Refining a nanobody against a Paenibacillus DUF2642 protein

A methionine, two places along a strand from a glutamine, puts greasy and polar chemistry side by side on the target, a DUF2642 domain-containing protein from an unclassified Paenibacillus. The binder is a nanobody of 120 residues. Every structure and every change in binding described here comes from computation, with nothing measured.

Target sequence: MSIISNGNQILPGTAIYSLLKRHIGSIIYITTSTGNEEGQLMAFNANFLTITTTALETKYVLTAELVSFTFRS

Starting nanobody: EVQLVESGGGLVQAGGSLRLSCAASGFAVRRGLMTWYRQAPGKEREWVAAIDVQGIPFYADSVKGRFTISRDNSKNTVYLQMNSLKPEDTAVYYCNVRVRGRSGRVDEYWGQGTQVTVSS

The predicted pose of the binder on its target:
Amino acid sequence: MSIISNGNQILPGTAIYSLLKRHIGSIIYITTSTGNEEGQLMAFNANFLTITTTALETKYVLTAELVSFTFRS
Amino acid sequence: EVQLVESGGGLVQAGGSLRLSCAASGFAVRRGLMTWYRQAPGKEREWVAAIDVQGIPFYADSVKGRFTISRDNSKNTVYLQMNSLKPEDTAVYYCNVRVRGRSGRVDEYWGQGTQVTVSS
Repeated sequence: MSIISNGNQILPGTAIYSLLKRHIGSIIYITTSTGNEEGQLMAFNANFLTITTTALETKYVLTAELVSFTFRS
Repeated sequence: EVQLVESGGGLVQAGGSLRLSCAASGFAVRRGLMTWYRQAPGKEREWVAAIDVQGIPFYADSVKGRFTISRDNSKNTVYLQMNSLKPEDTAVYYCNVRVRGRSGRVDEYWGQGTQVTVSS
């Protein structure tokens, strides 16, 4: 059973990579397969986003669980 | 009343170093997400570095390896050590906090900024 595949990674050279990179430091609103998250986007890599939530907790959101996201500046 | 006061800016030659300070009052810095932003003339504000309530530091790619954010809880102050400065680091640097207030809501506060100028 594979939970993560190449199709779910955020790779350099993709539009989603460029979008996330220019919004580091912004508030991101994330919908995942299991719920919603809100926080400041702190970092990301191919496999997860790092956010600081509205409760001021650090949370790692797996790219495989992403459905949608929006930014507020 | 929450206040943030930045200091430590100035004129420095390329390759030099500066340490910025953000002195906080009205809350304990260990309880906030403390962030440095910068804004150069004619450009949008850029996120630079942050230190979260756990003390974990985060950096923009453009400053990794050159800048270090740190926190001194006894002085209620956050620092940005800037080494190997480049002309493109020239900007007004702003301290920012997101912190839980007495109401339980997280509020955002900004300092007035400190100018950093890096000459070639």

Numbering runs sequentially along each chain, without an antibody scheme. In the starting model, the nanobody's L33 and F58 rest against that methionine, target M42, while its Y37 and R98 hydrogen bond to the glutamine, target Q40. Nanobody V53 and V106 pack against target L56, and D52 hydrogen bonds to target T58. From the framework, W47 covers target I24 and G25, and D61 forms a salt bridge with target K21. All replacements are in the nanobody, and each candidate is built from and compared with the best design so far.

The first candidate carries V53D and R100S, and predicted binding goes down sharply. V53 in CDR2 lies against target L56, and R100 in CDR3 grazes target T54, A55 and L56. The candidate has no reliable pose, so its new contacts are unknown. A charged aspartate plausibly makes a poor neighbor for leucine, although either replacement could be responsible.

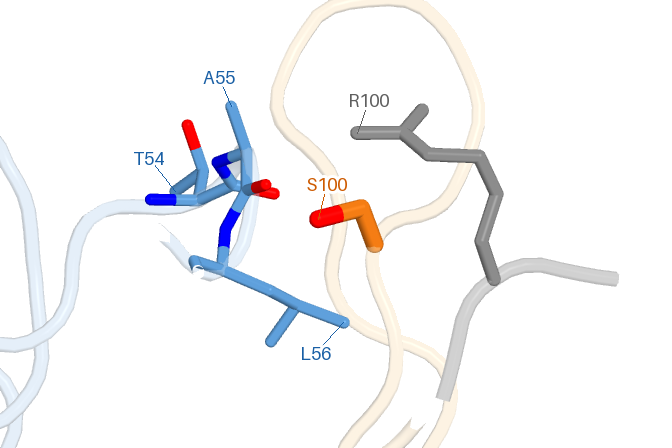
R100S is overlaid on the earlier pose near target T54, A55 and L56, with the old side chain gray, the new one orange and target residues blue. Each close-up shows one of several predicted models, with close polar atoms joined by dashes; the discussion ignores those that don't recur across predictions.

With P57T and R98K, modelled binding weakens. Position 57 in CDR2 makes no lasting target contact as either residue. In CDR3, lysine keeps the hydrogen bond to target Q40 but gives up arginine's packing against target I27, and nanobody Y37 loses its own bond to Q40. These losses may explain the decline, and the starting design stays.

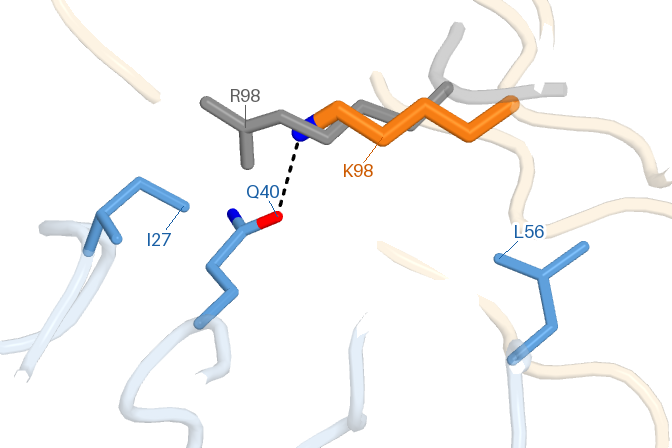
R98K is shown with target I27, Q40 and L56.

When L33R and F58Y are introduced, the complex is predicted to be much weaker. L33 in CDR1 sits against target Q40, M42 and T52, and F58 in CDR2 against target M42 and T50. No dependable pose remains. Adding a charge and a hydroxyl around the methionine may spoil its nonpolar cover.

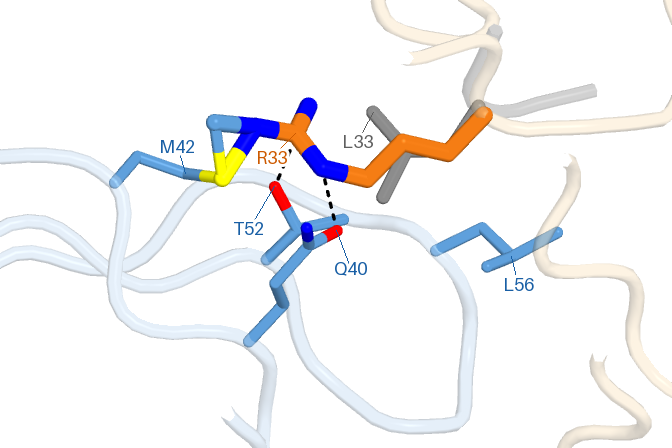
L33R is shown with target Q40, M42, T52 and L56.

For L33P, D52R and V53T together, computed binding falls steeply, with no convincing pose. Proline constrains the CDR1 backbone, arginine reverses the charge of the residue bonded to target T58, and threonine puts a hydroxyl beside target L56. Any of these could do harm.

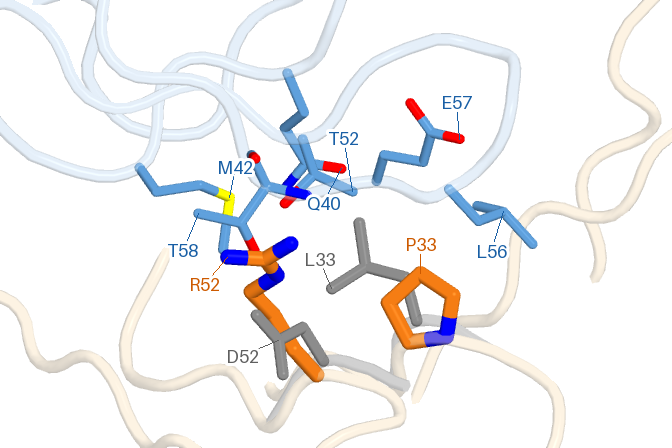
L33P and D52R are overlaid on the earlier pose near target Q40, M42, T52 and T58.

With L33F, A50W and V106Y, predicted binding weakens greatly. The original residues touch the target at M42 and its neighbors (L33), lightly at M42 (A50), and at L56 (V106). All become larger and aromatic, so crowding may be why the model cannot place the nanobody with confidence.

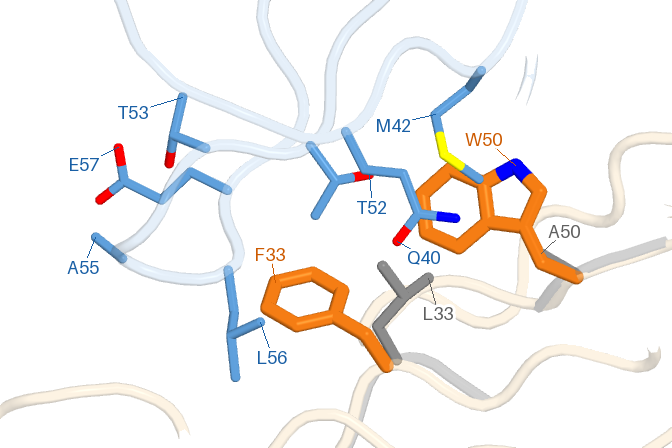
L33F and A50W are overlaid on the earlier pose near target Q40, M42, T52 and L56.

When L33Y, D52S and R98L go in, the modelled complex is far weaker and its pose uncertain. Serine may fall short of target T58, leucine's side chain cannot reproduce arginine's hydrogen bond to target Q40, and tyrosine adds bulk beside that glutamine. Their effects cannot be separated.

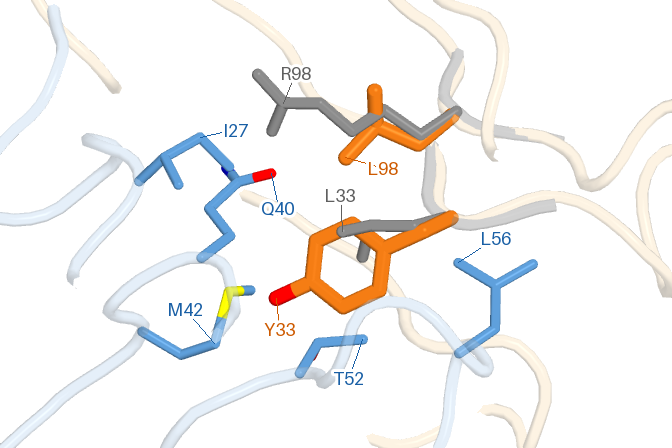
L33Y and R98L are overlaid on the earlier pose near target I27, Q40, M42 and T52.

The next candidate combines L33W, D52F and F58M, and expected binding drops a long way. No trustworthy pose emerges. Phenylalanine's side chain cannot hydrogen bond to target T58, while the other replacements reshape the packing around target M42. Extra hydrophobic bulk, it seems, is no substitute for fit.

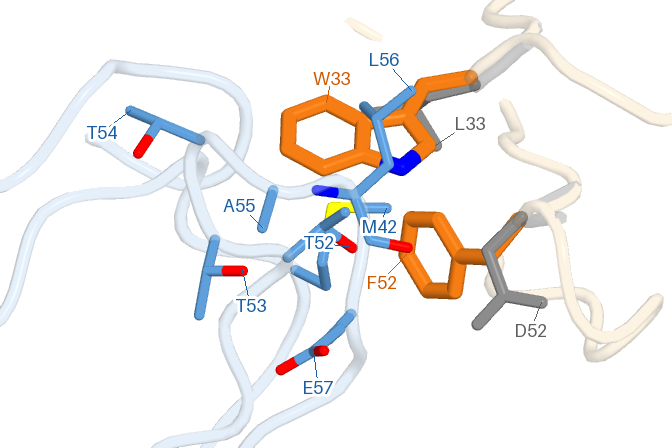
L33W and D52F are overlaid on the earlier pose near target M42, T52 and L56.

With T35K and R98Y, computed binding weakens severely, leaving no credible pose. T35 in CDR1 only brushes target Q40, and R98 hydrogen bonds to it. A long, charged lysine and a rigid ring may together disturb the polar arrangement around this glutamine.

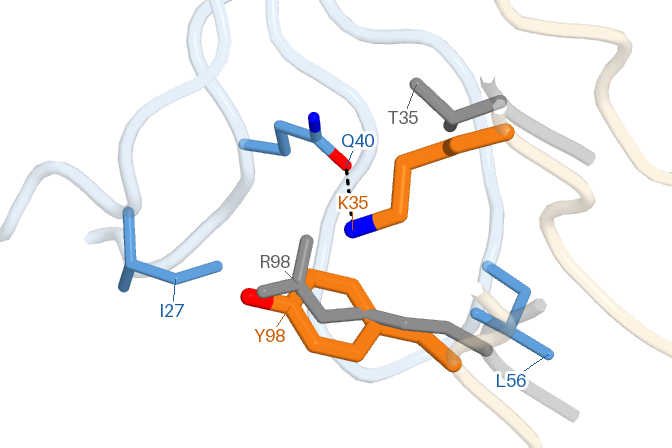
R98Y and T35K are shown with target I27, Q40 and L56.

When L33Q and V53L are introduced, the predicted complex is tighter. Q33 gives up leucine's packing on target Q40 and M42, but still rests against target T52 and now hydrogen bonds to both Q40 and T52. Its amide can donate and accept hydrogen bonds, which suits these polar neighbors. L53 keeps the nonpolar contact with target L56. Elsewhere, nanobody W47 gains packing on target M42 and D61 on target K21, while R98 loses its packing on target I27. Both replacements are carried forward in the new best design so far.

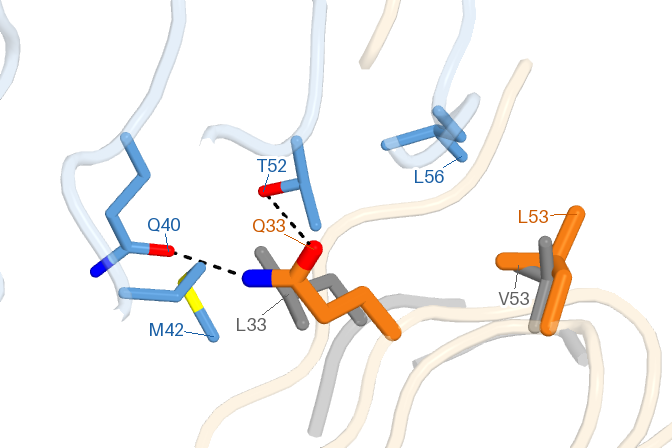
L33Q and V53L are shown with target Q40, M42, T52 and L56.

For A50N and R100Y, modelled binding goes down heavily, and the pose is unreliable. A50 in CDR2 only skims target M42, as R100 does target A55 and L56. Such light contact need not mean spare room, and a larger polar group beside the methionine or a ring beside the leucine may fit badly.

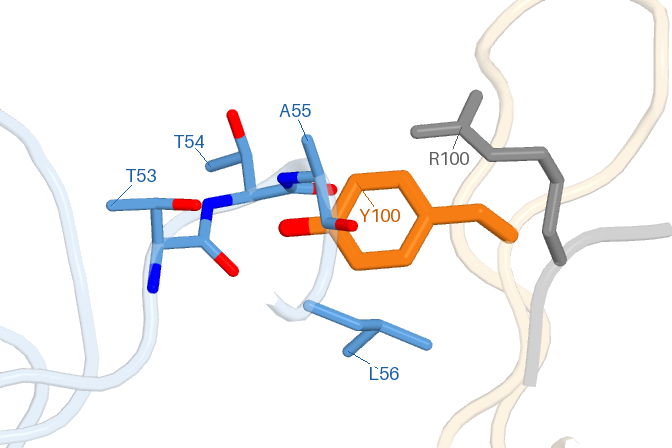
R100Y is overlaid on the earlier pose near target T53, T54, A55 and L56.

With L53W alone, predicted binding weakens greatly. Tryptophan still packs against target L56 and even adds a hydrogen bond to its backbone, so the contacts do not explain the loss. The large ring may be awkward to accommodate. An added hydrogen bond does not guarantee a better design.

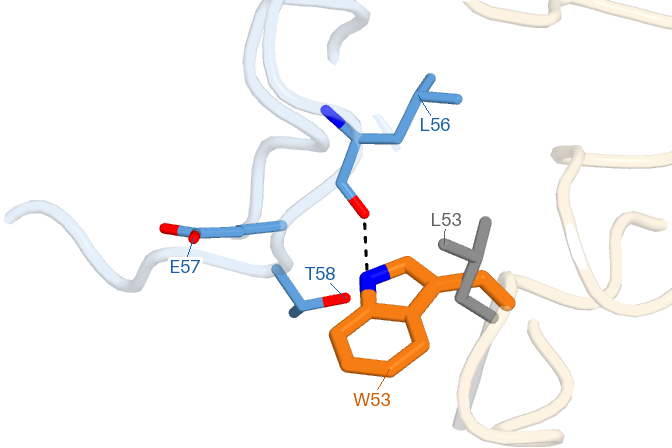
L53W is shown with target L56, E57 and T58.

When L53F and V106L are introduced, the computed complex is much weaker, with no secure pose. Both positions press on target L56, and both side chains grow. Considered alongside the tryptophan result, this suggests limited room around that leucine.

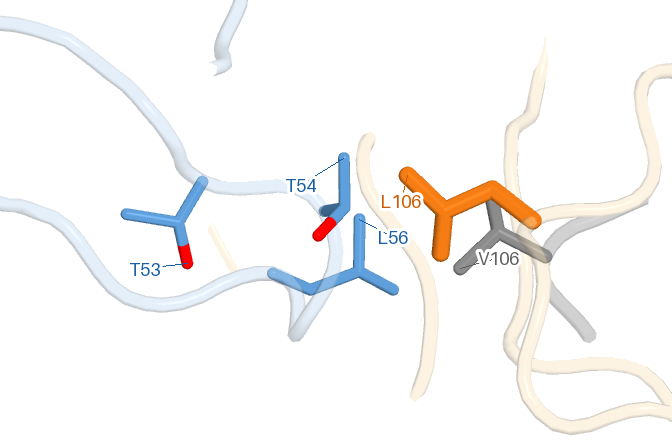
V106L is overlaid on the earlier pose near target T53, T54 and L56.

For D52E on its own, predicted binding goes up. Glutamate hydrogen bonds to target T58 just as aspartate does, so no new contact accounts for the gain. Its extra methylene may let the same acidic group reach the threonine more comfortably. E52 joins the best design so far.

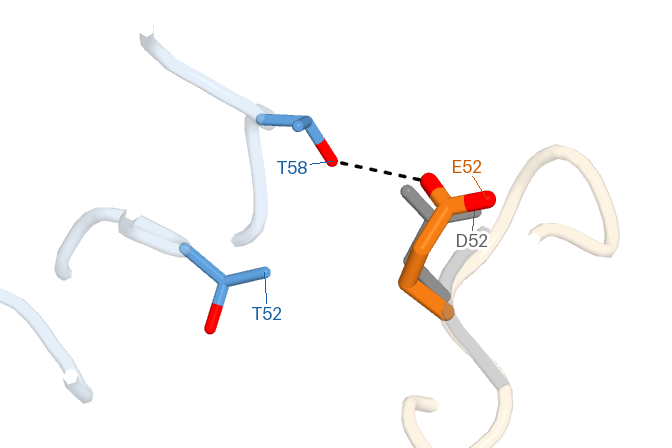
D52E is shown with target T52 and T58.

With R31G and E52R, modelled binding weakens drastically, and no firm pose is found. Glycine removes a faint contact with target L56 and may loosen CDR1. Arginine replaces the hydrogen bond acceptor facing target T58 with a longer, positively charged donor. The result fits a preference for an acid at position 52 without isolating it.

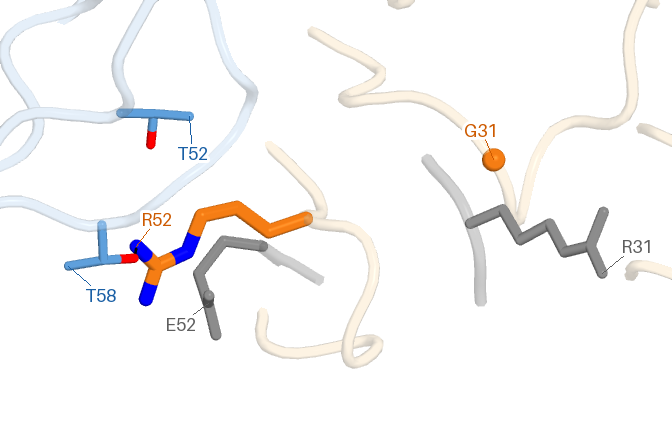
E52R and R31G are shown with target T52 and T58.

When I56L, P57T and R98K are introduced, the complex is predicted to be tighter. The nanobody's position 56, in CDR2, grazes target Y60 before and both T58 and Y60 after. Position 57 still makes no lasting contact, and position 98 only brushes target I27, Q40 and L56 as either residue. These contacts leave the gain unexplained. P57T and R98K fared worse earlier, so I56L or the changed background may make the difference; here R98 has no firm contacts to lose. All three are carried forward.

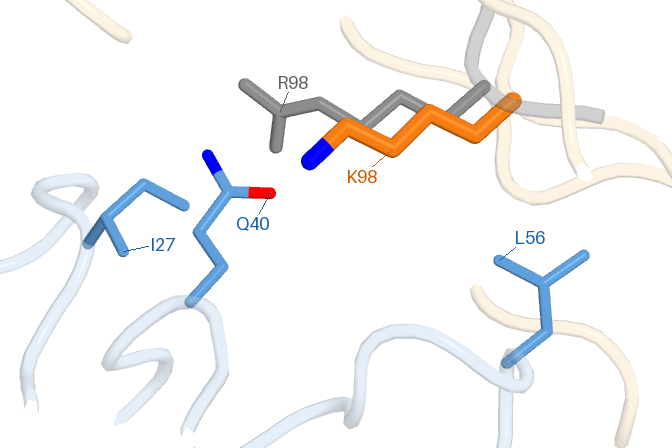
R98K is shown with target I27, Q40 and L56.

For Q33L, which restores the starting residue, computed binding goes down. Leucine keeps the packing against target T52 but cannot make glutamine's hydrogen bonds to Q40 and T52. Nanobody K98 gains a bond to target Q40, but Y37 loses its own, and the packing of W47 on target M42 and D61 on target K21 disappears. This single replacement shows that glutamine itself contributes in the model, so Q33 stays.

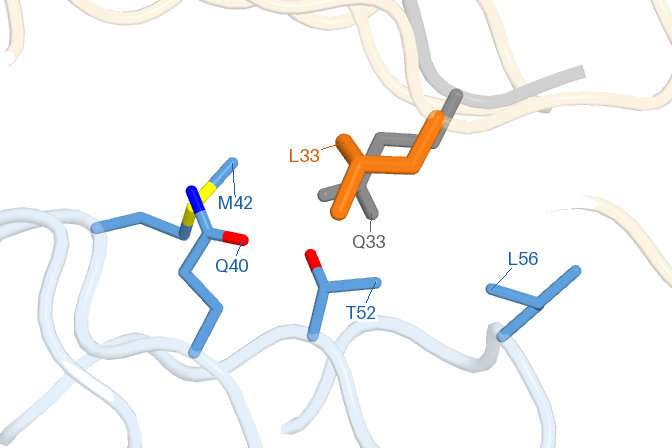
Q33L is shown with target Q40, M42, T52 and L56.

The best design overall carries L33Q, D52E, V53L, I56L, P57T and R98K. It is predicted to bind far better than the starting nanobody, and its interface is modelled with confidence.

Final nanobody: EVQLVESGGGLVQAGGSLRLSCAASGFAVRRGQMTWYRQAPGKEREWVAAIELQGLTFYADSVKGRFTISRDNSKNTVYLQMNSLKPEDTAVYYCNVKVRGRSGRVDEYWGQGTQVTVSS

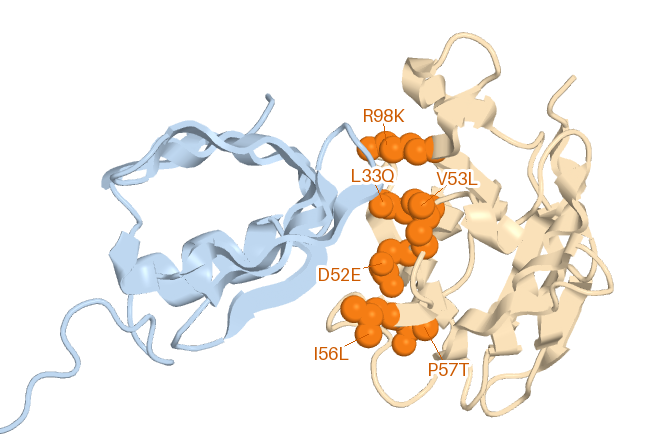
The whole final complex is shown with the target pale blue, the nanobody pale orange and side chains that differ from the start as orange spheres.

For this target, the predictions favor polar partners for polar residues: glutamine at nanobody position 33 bonding to target Q40 and T52, Y37 also bonding to Q40, and glutamate at 52 reaching target T58. Q33 and E52 have the clearest support, since each is tested by a single replacement. The favored design also keeps aromatic cover over target M42, with W47 extending to target I24 and G25 and F58 to target A43 and T50. Modest aliphatic side chains, L53 and V106, meet target L56, and acidic D61 pairs with target K21.

The predictions argue against tryptophan at nanobody position 53 and prefer glutamine to leucine at 33. More tentatively, because the evidence comes from combined replacements, they disfavor rings or arginine at 33, loss of the acid at 52, larger residues at 50 and 106, and polar or other aromatic residues at 53.